User: The target is DNA-directed RNA polymerase subunit Rpo8 from Caldisphaera.

Target sequence: MINIEAEVKEIIQSKLQGAKIVNASNGNTQIYFDLVQDMIKISEKDKIQIVIDENKPENLDIYDFCGHGYLVKPEEESRITILSLWGIIFQFEPPLGLKENTKYYLCLRKI

Starting antibody Fv, numbered sequentially along each chain: VH: EVKLVESGGGLVQPGGSRKLSCAASGFTFSDYAIAWVRQAPGKGPEWVAFINDHGTLKYYADTVTGRFTISRENAKNTLYLEMSSLRSEDTAMYYCARESEDLDEIDAMAYWGQGTSVTVSS VL: DVVMTQTPLSLPVSLGDQASISCRSSQSHLFSDVSDFLHWYLQKPGQSPKLLIYKVSNRASGVPDRFSGSGSGTDFTLKISRVEAEDLGVYFCSQSLLAPFTFGGGTKLEIK

Predicted starting complex, target first:
């Protein structure tokens, strides 16, 4: 189980379909993700928690969003983690150490 | 065997509403994400809406956002598409489609229903 | 959105011919290509699409070995070594890298 707490630094308008891109970070990890269609209501300076696990969380109700997806490319090739949740992209720098050919739950909440 | 059966289509006037259903059998419905895909006559398929296994992630094509709502009842093995403010360009065959259980087939839509036709015409 | 462009739109053949269908993806500013997320479907008249090839070159279950896929980057090809009557229909490429997933406009394989 990977658990990351970060602060929203920037929310950028994406050129496609009214989606936005969120940049969040802490002292160790830089995060970019697609923010689509009100999946979570966040603003700059909000704090968020992202949990990544092979196993489905026991209590989904505490999260604003959960998805199930896998690596777009091997981390060694991309030098970052890129997860696709049915084409909704989460990126993590530096790499999180995720395995190929493995699906992960990614759950997100505002804290 | 995996089986998906759509229903609820028909003729509707512009500005009207429709609710489509997709009845699923032959697999554990609550384990899979499912999408609605439509196909206008003579055109390629168009991905319309997606819902993950527990309904915590929903995503809509720009062409339908604000007018269509995807939902699921896992206890009834049923997927829904509620359509409102229908336009002539929404005329299409509507399919439900399920992802493959095989990780090698990365988000390929391996299972499709037979479709239900929606015609938006005066 | 990633735009998928197919050529030709119509491909008339005789039974036993080799057939070749092209698919080209647009680039997105996040990724330069759709490699590993490119799939092919066959839709026979009156039927829903069926998965034919996934991840560029892998045949789906039950697909004969006369079907082969190739390509990389933004340019992909589906080949049929000897066309049979059951191969007739409309072929679509698709990408599953970025939402919304998108399909090509189709190539109709039909008898001369």
């Amino acid at each position: 189980m990977i658990n990351i707490e970060a602060e929203v630094k920037e929310i950028i308008q994406s050129k496609l379909q009214g989606a936005k891109i969120v940049n969040a970070s802490n002292g160790n990890t830089q995060i970019y993700f697609d923010l689509v269609q009100d999946m979570i209501k966040i603003s700059e300076k909000d704090k968020i928690q992202i949990v990544i696990d092979e196993n489905k969380p026991e209590n989904l109700d505490i999260y604003d969003f959960c998805g199930h997806g896998y690596l777009v490319k091997p981390e060694e090739e991309s030098r970052i983690t890129i997860l696709s949740l049915w084409g909704i992209i989460f990126q993590f720098e530096p790499p999180l150490g995720l395995k190929e050919n493995t699906k992960y739950y990614l759950c997100l909440r505002k804290i | 065997e995996v089986k998906l059966v759509e229903s609820g289509g028909g003729l509707v006037q512009p500005g009207g509403s429709r609710k489509l259903s997709c009845a699923a059998s032959g697999f554990t419905f609550s384990d899979y994400a499912i999408a609605w895909v439509r196909q206008a006559p003579g055109k390629g398929p168009e991905w319309v809406a997606f819902i993950n296994d527990h309904g915590t992630l929903k995503y809509y094509a720009d062409t339908v956002t604000g007018r269509f709502t995807i939902s699921r009842e896992n206890a009834k093995n049923t997927l829904y598409l509620e359509m409102s403010s229908l336009r002539s360009e929404d005329t299409a065959m509507y399919y439900c489609a399920r992802e493959s259980e095989d990780l090698d087939e990365i988000d390929a839509m391996a299972y499709w229903g037979q479709g239900t036709s929606v015609t938006v015409s005066s | 959105d990633v735009v998928m462009t197919q050529t030709p739109l119509s491909l008339p053949v005789s039974l036993g011919d080799q057939a070749s269908i092209s698919c080209r993806s647009s680039q997105s500013h996040l990724f330069s290509d759709v490699s590993d997320f490119l799939h092919w479907y066959l839709q026979k008249p009156g039927q829903s699409p069926k998965l034919l090839i996934y991840k560029v070159s892998n045949r789906a279950s039950g697909v004969p070995d006369r079907f082969s896929g190739s390509g990389s980057g933004t340019d992909f090809t589906l080949k049929i070594s000897r066309v049979e009557a059951e191969d007739l229909g409309v072929y679509f490429c698709s990408q599953s890298l970025l939402a919304p997933f998108t399909f090509g406009g189709g190539t109709k394989l039909e008898i001369k």

Advisor: Every structure and outcome here reflects a model's prediction of the interface, not a laboratory measurement.

User: What happens with heavy-chain I106->W in CDR-H3 and light-chain F37->V in CDR-L1?

Advisor: Predicted binding is about the same, so the starting design remains the baseline. The tryptophan rests against target Y70, as the isoleucine does. The smaller valine loses the phenylalanine's contact with target V72, but light-chain D36 now meets target V72 and K73, which may compensate.

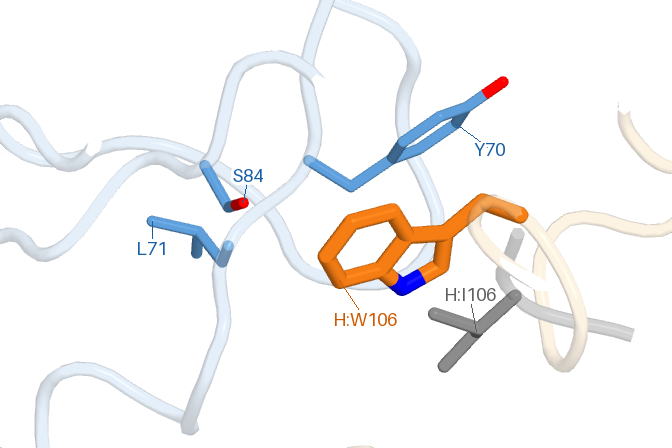
Heavy-chain I106->W near target Y70, L71 and S84, with the old side chain gray, the new one orange and target residues blue. Only one of the repeated predictions is pictured each time, with dashes for its possible hydrogen bonds; some don't hold up in repeat predictions, and the text doesn't count them.

User: What about heavy-chain L103->I in CDR-H3 with light-chain H29->R in CDR-L1?

Advisor: This pair is predicted to bind better and becomes the baseline. Isoleucine keeps the leucine's contact with target K103. The histidine has no stable partner, whereas the longer, positively charged arginine forms a salt bridge with target D34. That plausibly explains the gain, though the step isolates neither replacement.

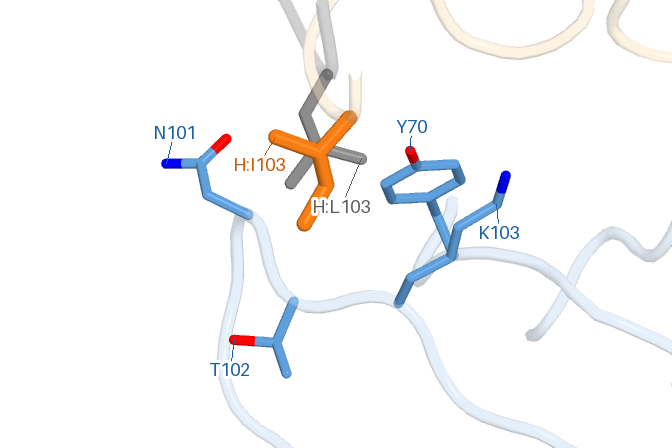
Heavy-chain L103->I near target Y70, N101 and K103.

User: How do light-chain F37->L and, in CDR-L3, light-chain F101->Y fare?

Advisor: They come out behind in the prediction and are dropped. Leucine still touches target V72, and tyrosine stays against target W86 while adding a hydrogen bond to the target's G87 backbone. However, the antibody shifts, and heavy-chain D31 loses a salt bridge with target K56. The rearrangement may cost more than the new contacts return.

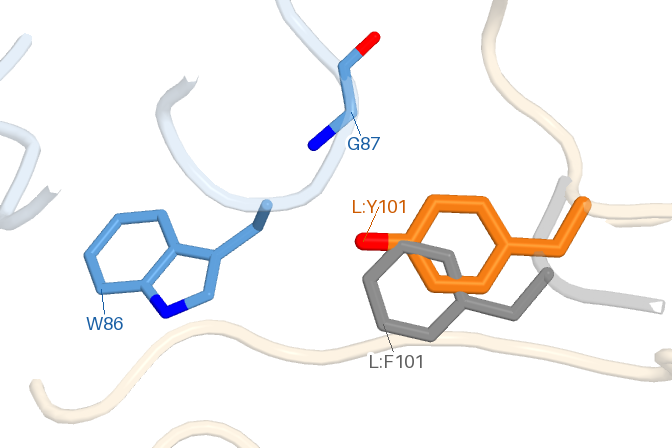
Light-chain F101->Y beside target W86 and G87.

User: And heavy-chain H54->N alone, in CDR-H2?

Advisor: It is a predicted gain and joins the baseline. Histidine lies against target L60, while asparagine only grazes target C66. A smaller polar residue may fit this loop more easily, but the contacts do not explain the improvement.

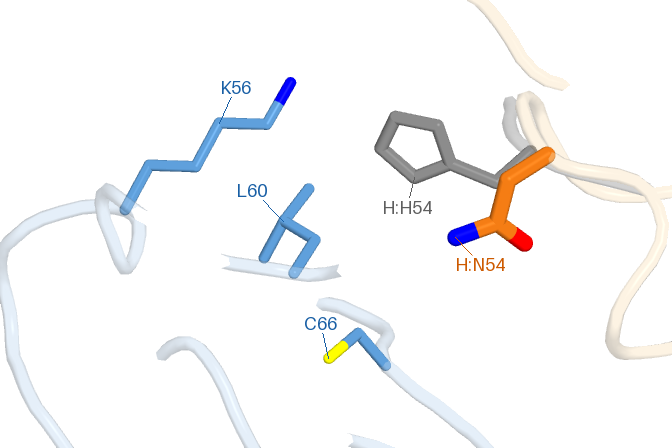
Heavy-chain H54->N near target K56, L60 and C66.

User: What comes of heavy-chain F50->L in CDR-H2 with light-chain A99->V in CDR-L3?

Advisor: The pair is expected to hurt, so the baseline stands. Leucine still meets target W86, and valine keeps the backbone hydrogen bond with target G87 while reaching target L16. No lost contact accounts for the result. Perhaps leucine covers the tryptophan less well than an aromatic ring does, or the branched valine crowds its site.

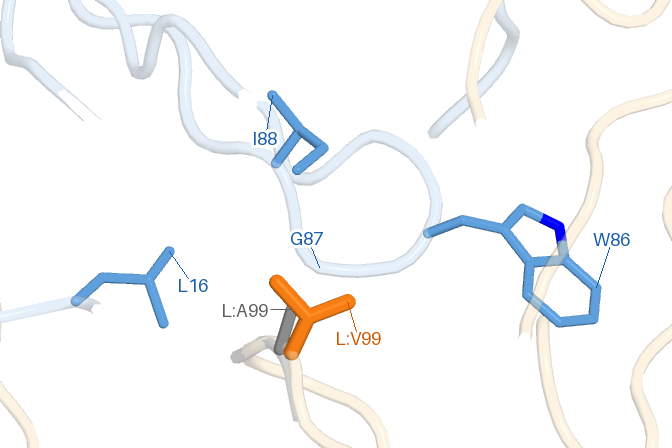
Light-chain A99->V among target L16, W86, G87 and I88.

User: What if heavy-chain T56->F in CDR-H2 accompanies light-chain A99->L?

Advisor: That design is predicted to bind worse and is set aside. Phenylalanine extends the threonine's contact with target F65 to the neighbouring D64 and C66. Leucine reaches target I88 but loses the alanine's backbone hydrogen bond with target G87. Its bulk may push the backbones apart, although either replacement could be responsible.

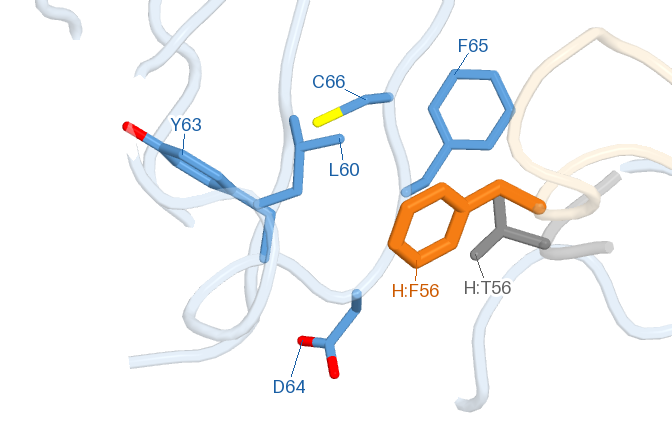
Heavy-chain T56->F beside target D64, F65 and C66.

User: Does heavy-chain N52->T, also in CDR-H2, change anything?

Advisor: The prediction is essentially level, and asparagine stays. Both residues form a hydrogen bond to the backbone of target C66, suggesting that either small polar side chain can serve here.

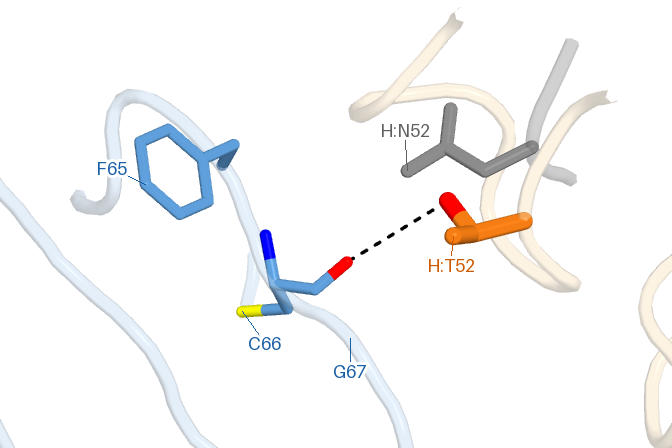
Heavy-chain N52->T near target F65, C66 and G67.

User: How about heavy-chain A33->S in CDR-H1 with light-chain D33->T in CDR-L1?

Advisor: This step is a predicted tie, so neither is kept. Serine retains the alanine's contact with target W86 and adds a hydrogen bond to it. The uncharged threonine gives up the aspartate's salt bridge with target K73. The effects may cancel, or both may be small.

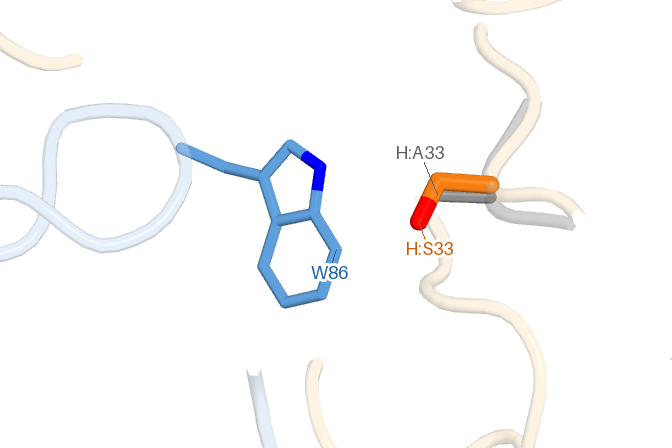
Heavy-chain A33->S beside target W86.

User: What do heavy-chain Y59->D in CDR-H2 and light-chain R29->L do?

Advisor: They bring a large predicted loss and are discarded. In the baseline, the tyrosine touches target L16 and the arginine pairs with target D34. The variant cannot be placed reliably on the target, so its contacts are unknown. Leucine cannot form that salt bridge, and aspartate is a poor partner for a hydrophobic side chain, so either could contribute.

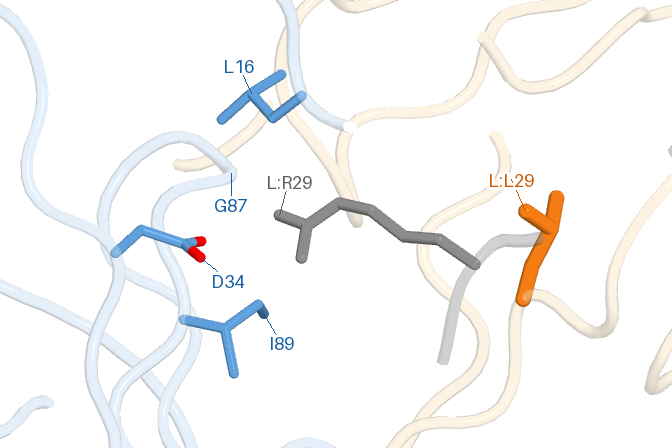
Light-chain R29->L overlaid on the baseline's pose, near target L16, D34 and I89.

User: What about heavy-chain A33->N with heavy-chain D107->Q in CDR-H3?

Advisor: This design comes out far ahead in the prediction and becomes the baseline. Asparagine trades the alanine's contact with target W86 for a hydrogen bond to target H68, previously the aspartate's partner. Glutamine keeps the aspartate's contact with target W86 and the bond to its backbone, while also meeting target Y70 and hydrogen-bonding to target S84.

The neutral amides may suit this partly aromatic, partly polar patch well enough to outweigh light-chain F31 losing touch with target V72, K73 and I82. Neither replacement can take the credit alone.

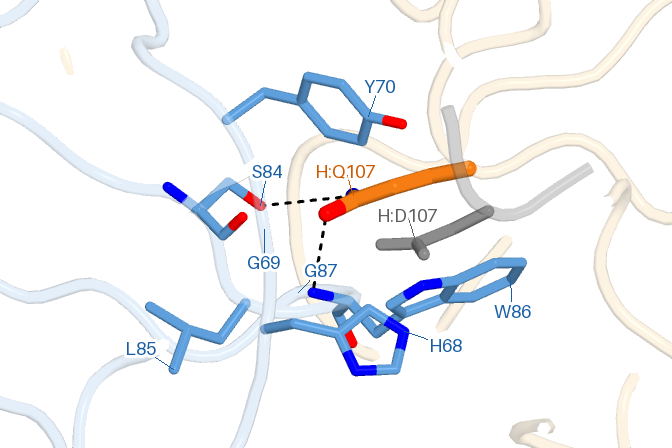
Heavy-chain D107->Q among target H68, Y70, S84 and W86.

User: How does light-chain L97->G in CDR-L3 fare?

Advisor: It is expected to hurt, so leucine stays. The backbone hydrogen bond to target S84 survives, but glycine has no side chain to lay against target V72. Losing that hydrophobic contact is a likely cause, and glycine may also loosen the loop.

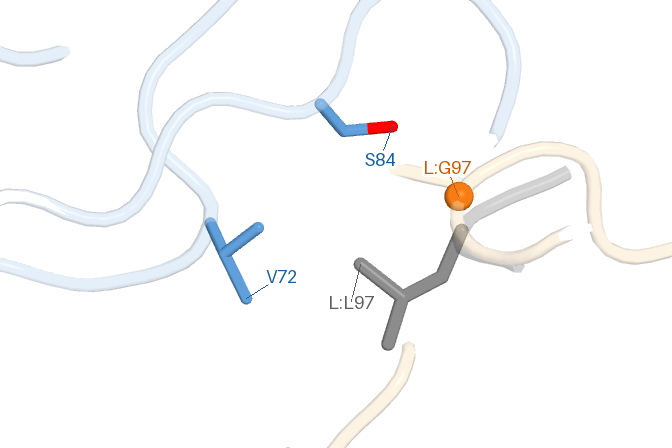
Light-chain L97->G near target V72 and S84.

User: And light-chain L30->Y in CDR-L1?

Advisor: Predicted binding hardly moves, and the baseline holds. Leucine touches target V72 and I89. Tyrosine keeps the latter contact and hydrogen-bonds to target D34, apparently an even exchange of a hydrophobic contact for a polar one.

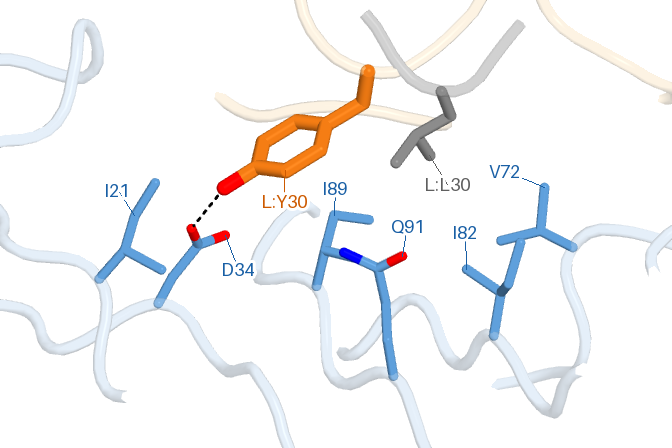
Light-chain L30->Y among target D34, V72 and I89.

User: What does light-chain F101->H do?

Advisor: It comes out even in the prediction and is not carried forward. Like phenylalanine, histidine sets a ring against target W86, and it adds a hydrogen bond to that residue's backbone. The cost of burying a more polar ring may offset the bond.

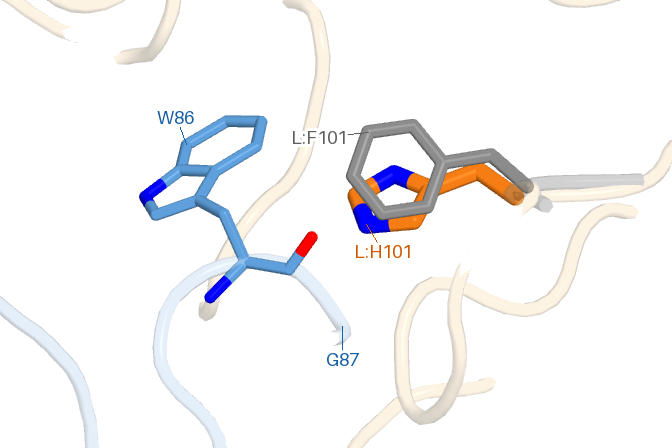
Light-chain F101->H beside target W86 and G87.

User: What happens with heavy-chain I106->F and, in CDR-L3, light-chain L98->D?

Advisor: No clear change is predicted, so neither is adopted. Phenylalanine keeps the isoleucine's contact with target Y70 and reaches target V72, while aspartate loses the leucine's contact with target I89. Elsewhere, packing around target W86 increases, but heavy-chain N33 and E99 lose hydrogen bonds to target H68 and W86, respectively. These changes may balance.

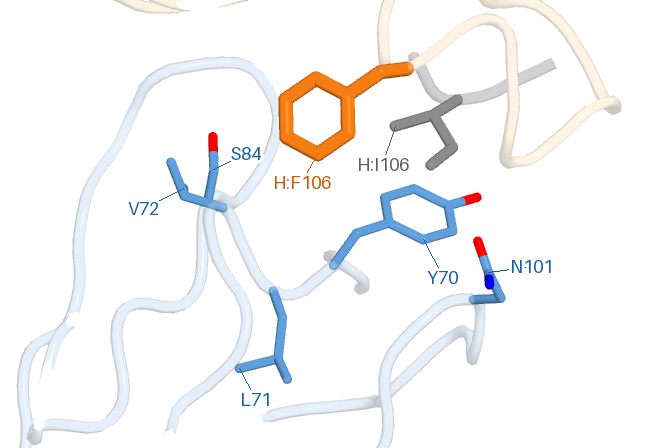
Heavy-chain I106->F near target Y70, V72 and S84.

User: Which design is best overall?

Advisor: The best carries heavy-chain A33->N, H54->N, L103->I and D107->Q with light-chain H29->R. It is predicted to bind far better than the start, with a confidently modelled interface.

Its sequence: VH: EVKLVESGGGLVQPGGSRKLSCAASGFTFSDYNIAWVRQAPGKGPEWVAFINDNGTLKYYADTVTGRFTISRENAKNTLYLEMSSLRSEDTAMYYCARESEDIDEIQAMAYWGQGTSVTVSS VL: DVVMTQTPLSLPVSLGDQASISCRSSQSRLFSDVSDFLHWYLQKPGQSPKLLIYKVSNRASGVPDRFSGSGSGTDFTLKISRVEAEDLGVYFCSQSLLAPFTFGGGTKLEIK

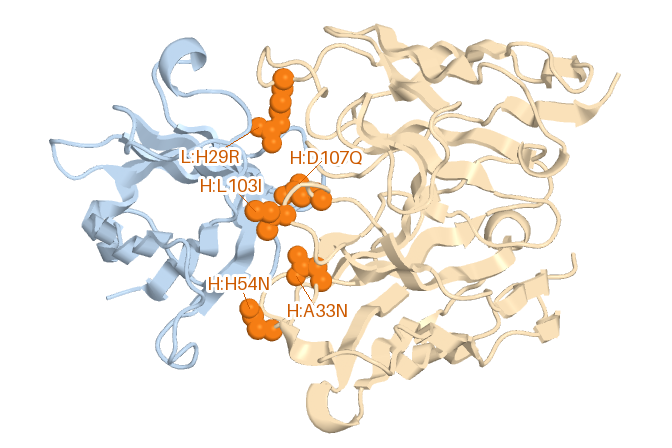
The final complex, with the target pale blue, the antibody pale orange and side chains that differ from the start as orange spheres.

User: What does this target want from a binder?

Advisor: The predictions favor rings and hydrogen-bonding groups around target W86. Heavy-chain F50 and light-chain F101 supply the rings, while heavy-chain N33, E99 and Q107 share bonds to target H68, S84 and W86. The amides at heavy-chain 33 and 107 together give the largest predicted gain.

They also favor a positive charge at light-chain 29 facing target D34, a hydrophobic side chain at light-chain 97 against target V72, and small polar residues at heavy-chain 52 and 54 along the target's C66 backbone. Acidic heavy-chain D31 and D53 complement target K56.

The predictions argue against glycine at light-chain 97. Less certainly, since the evidence comes from paired replacements, they discourage enlarging light-chain A99 beside target G87, removing light-chain R29's charge, or giving up the rings at heavy-chain 50 and 59. An extra hydrogen bond or a larger side chain does not by itself ensure better predicted binding.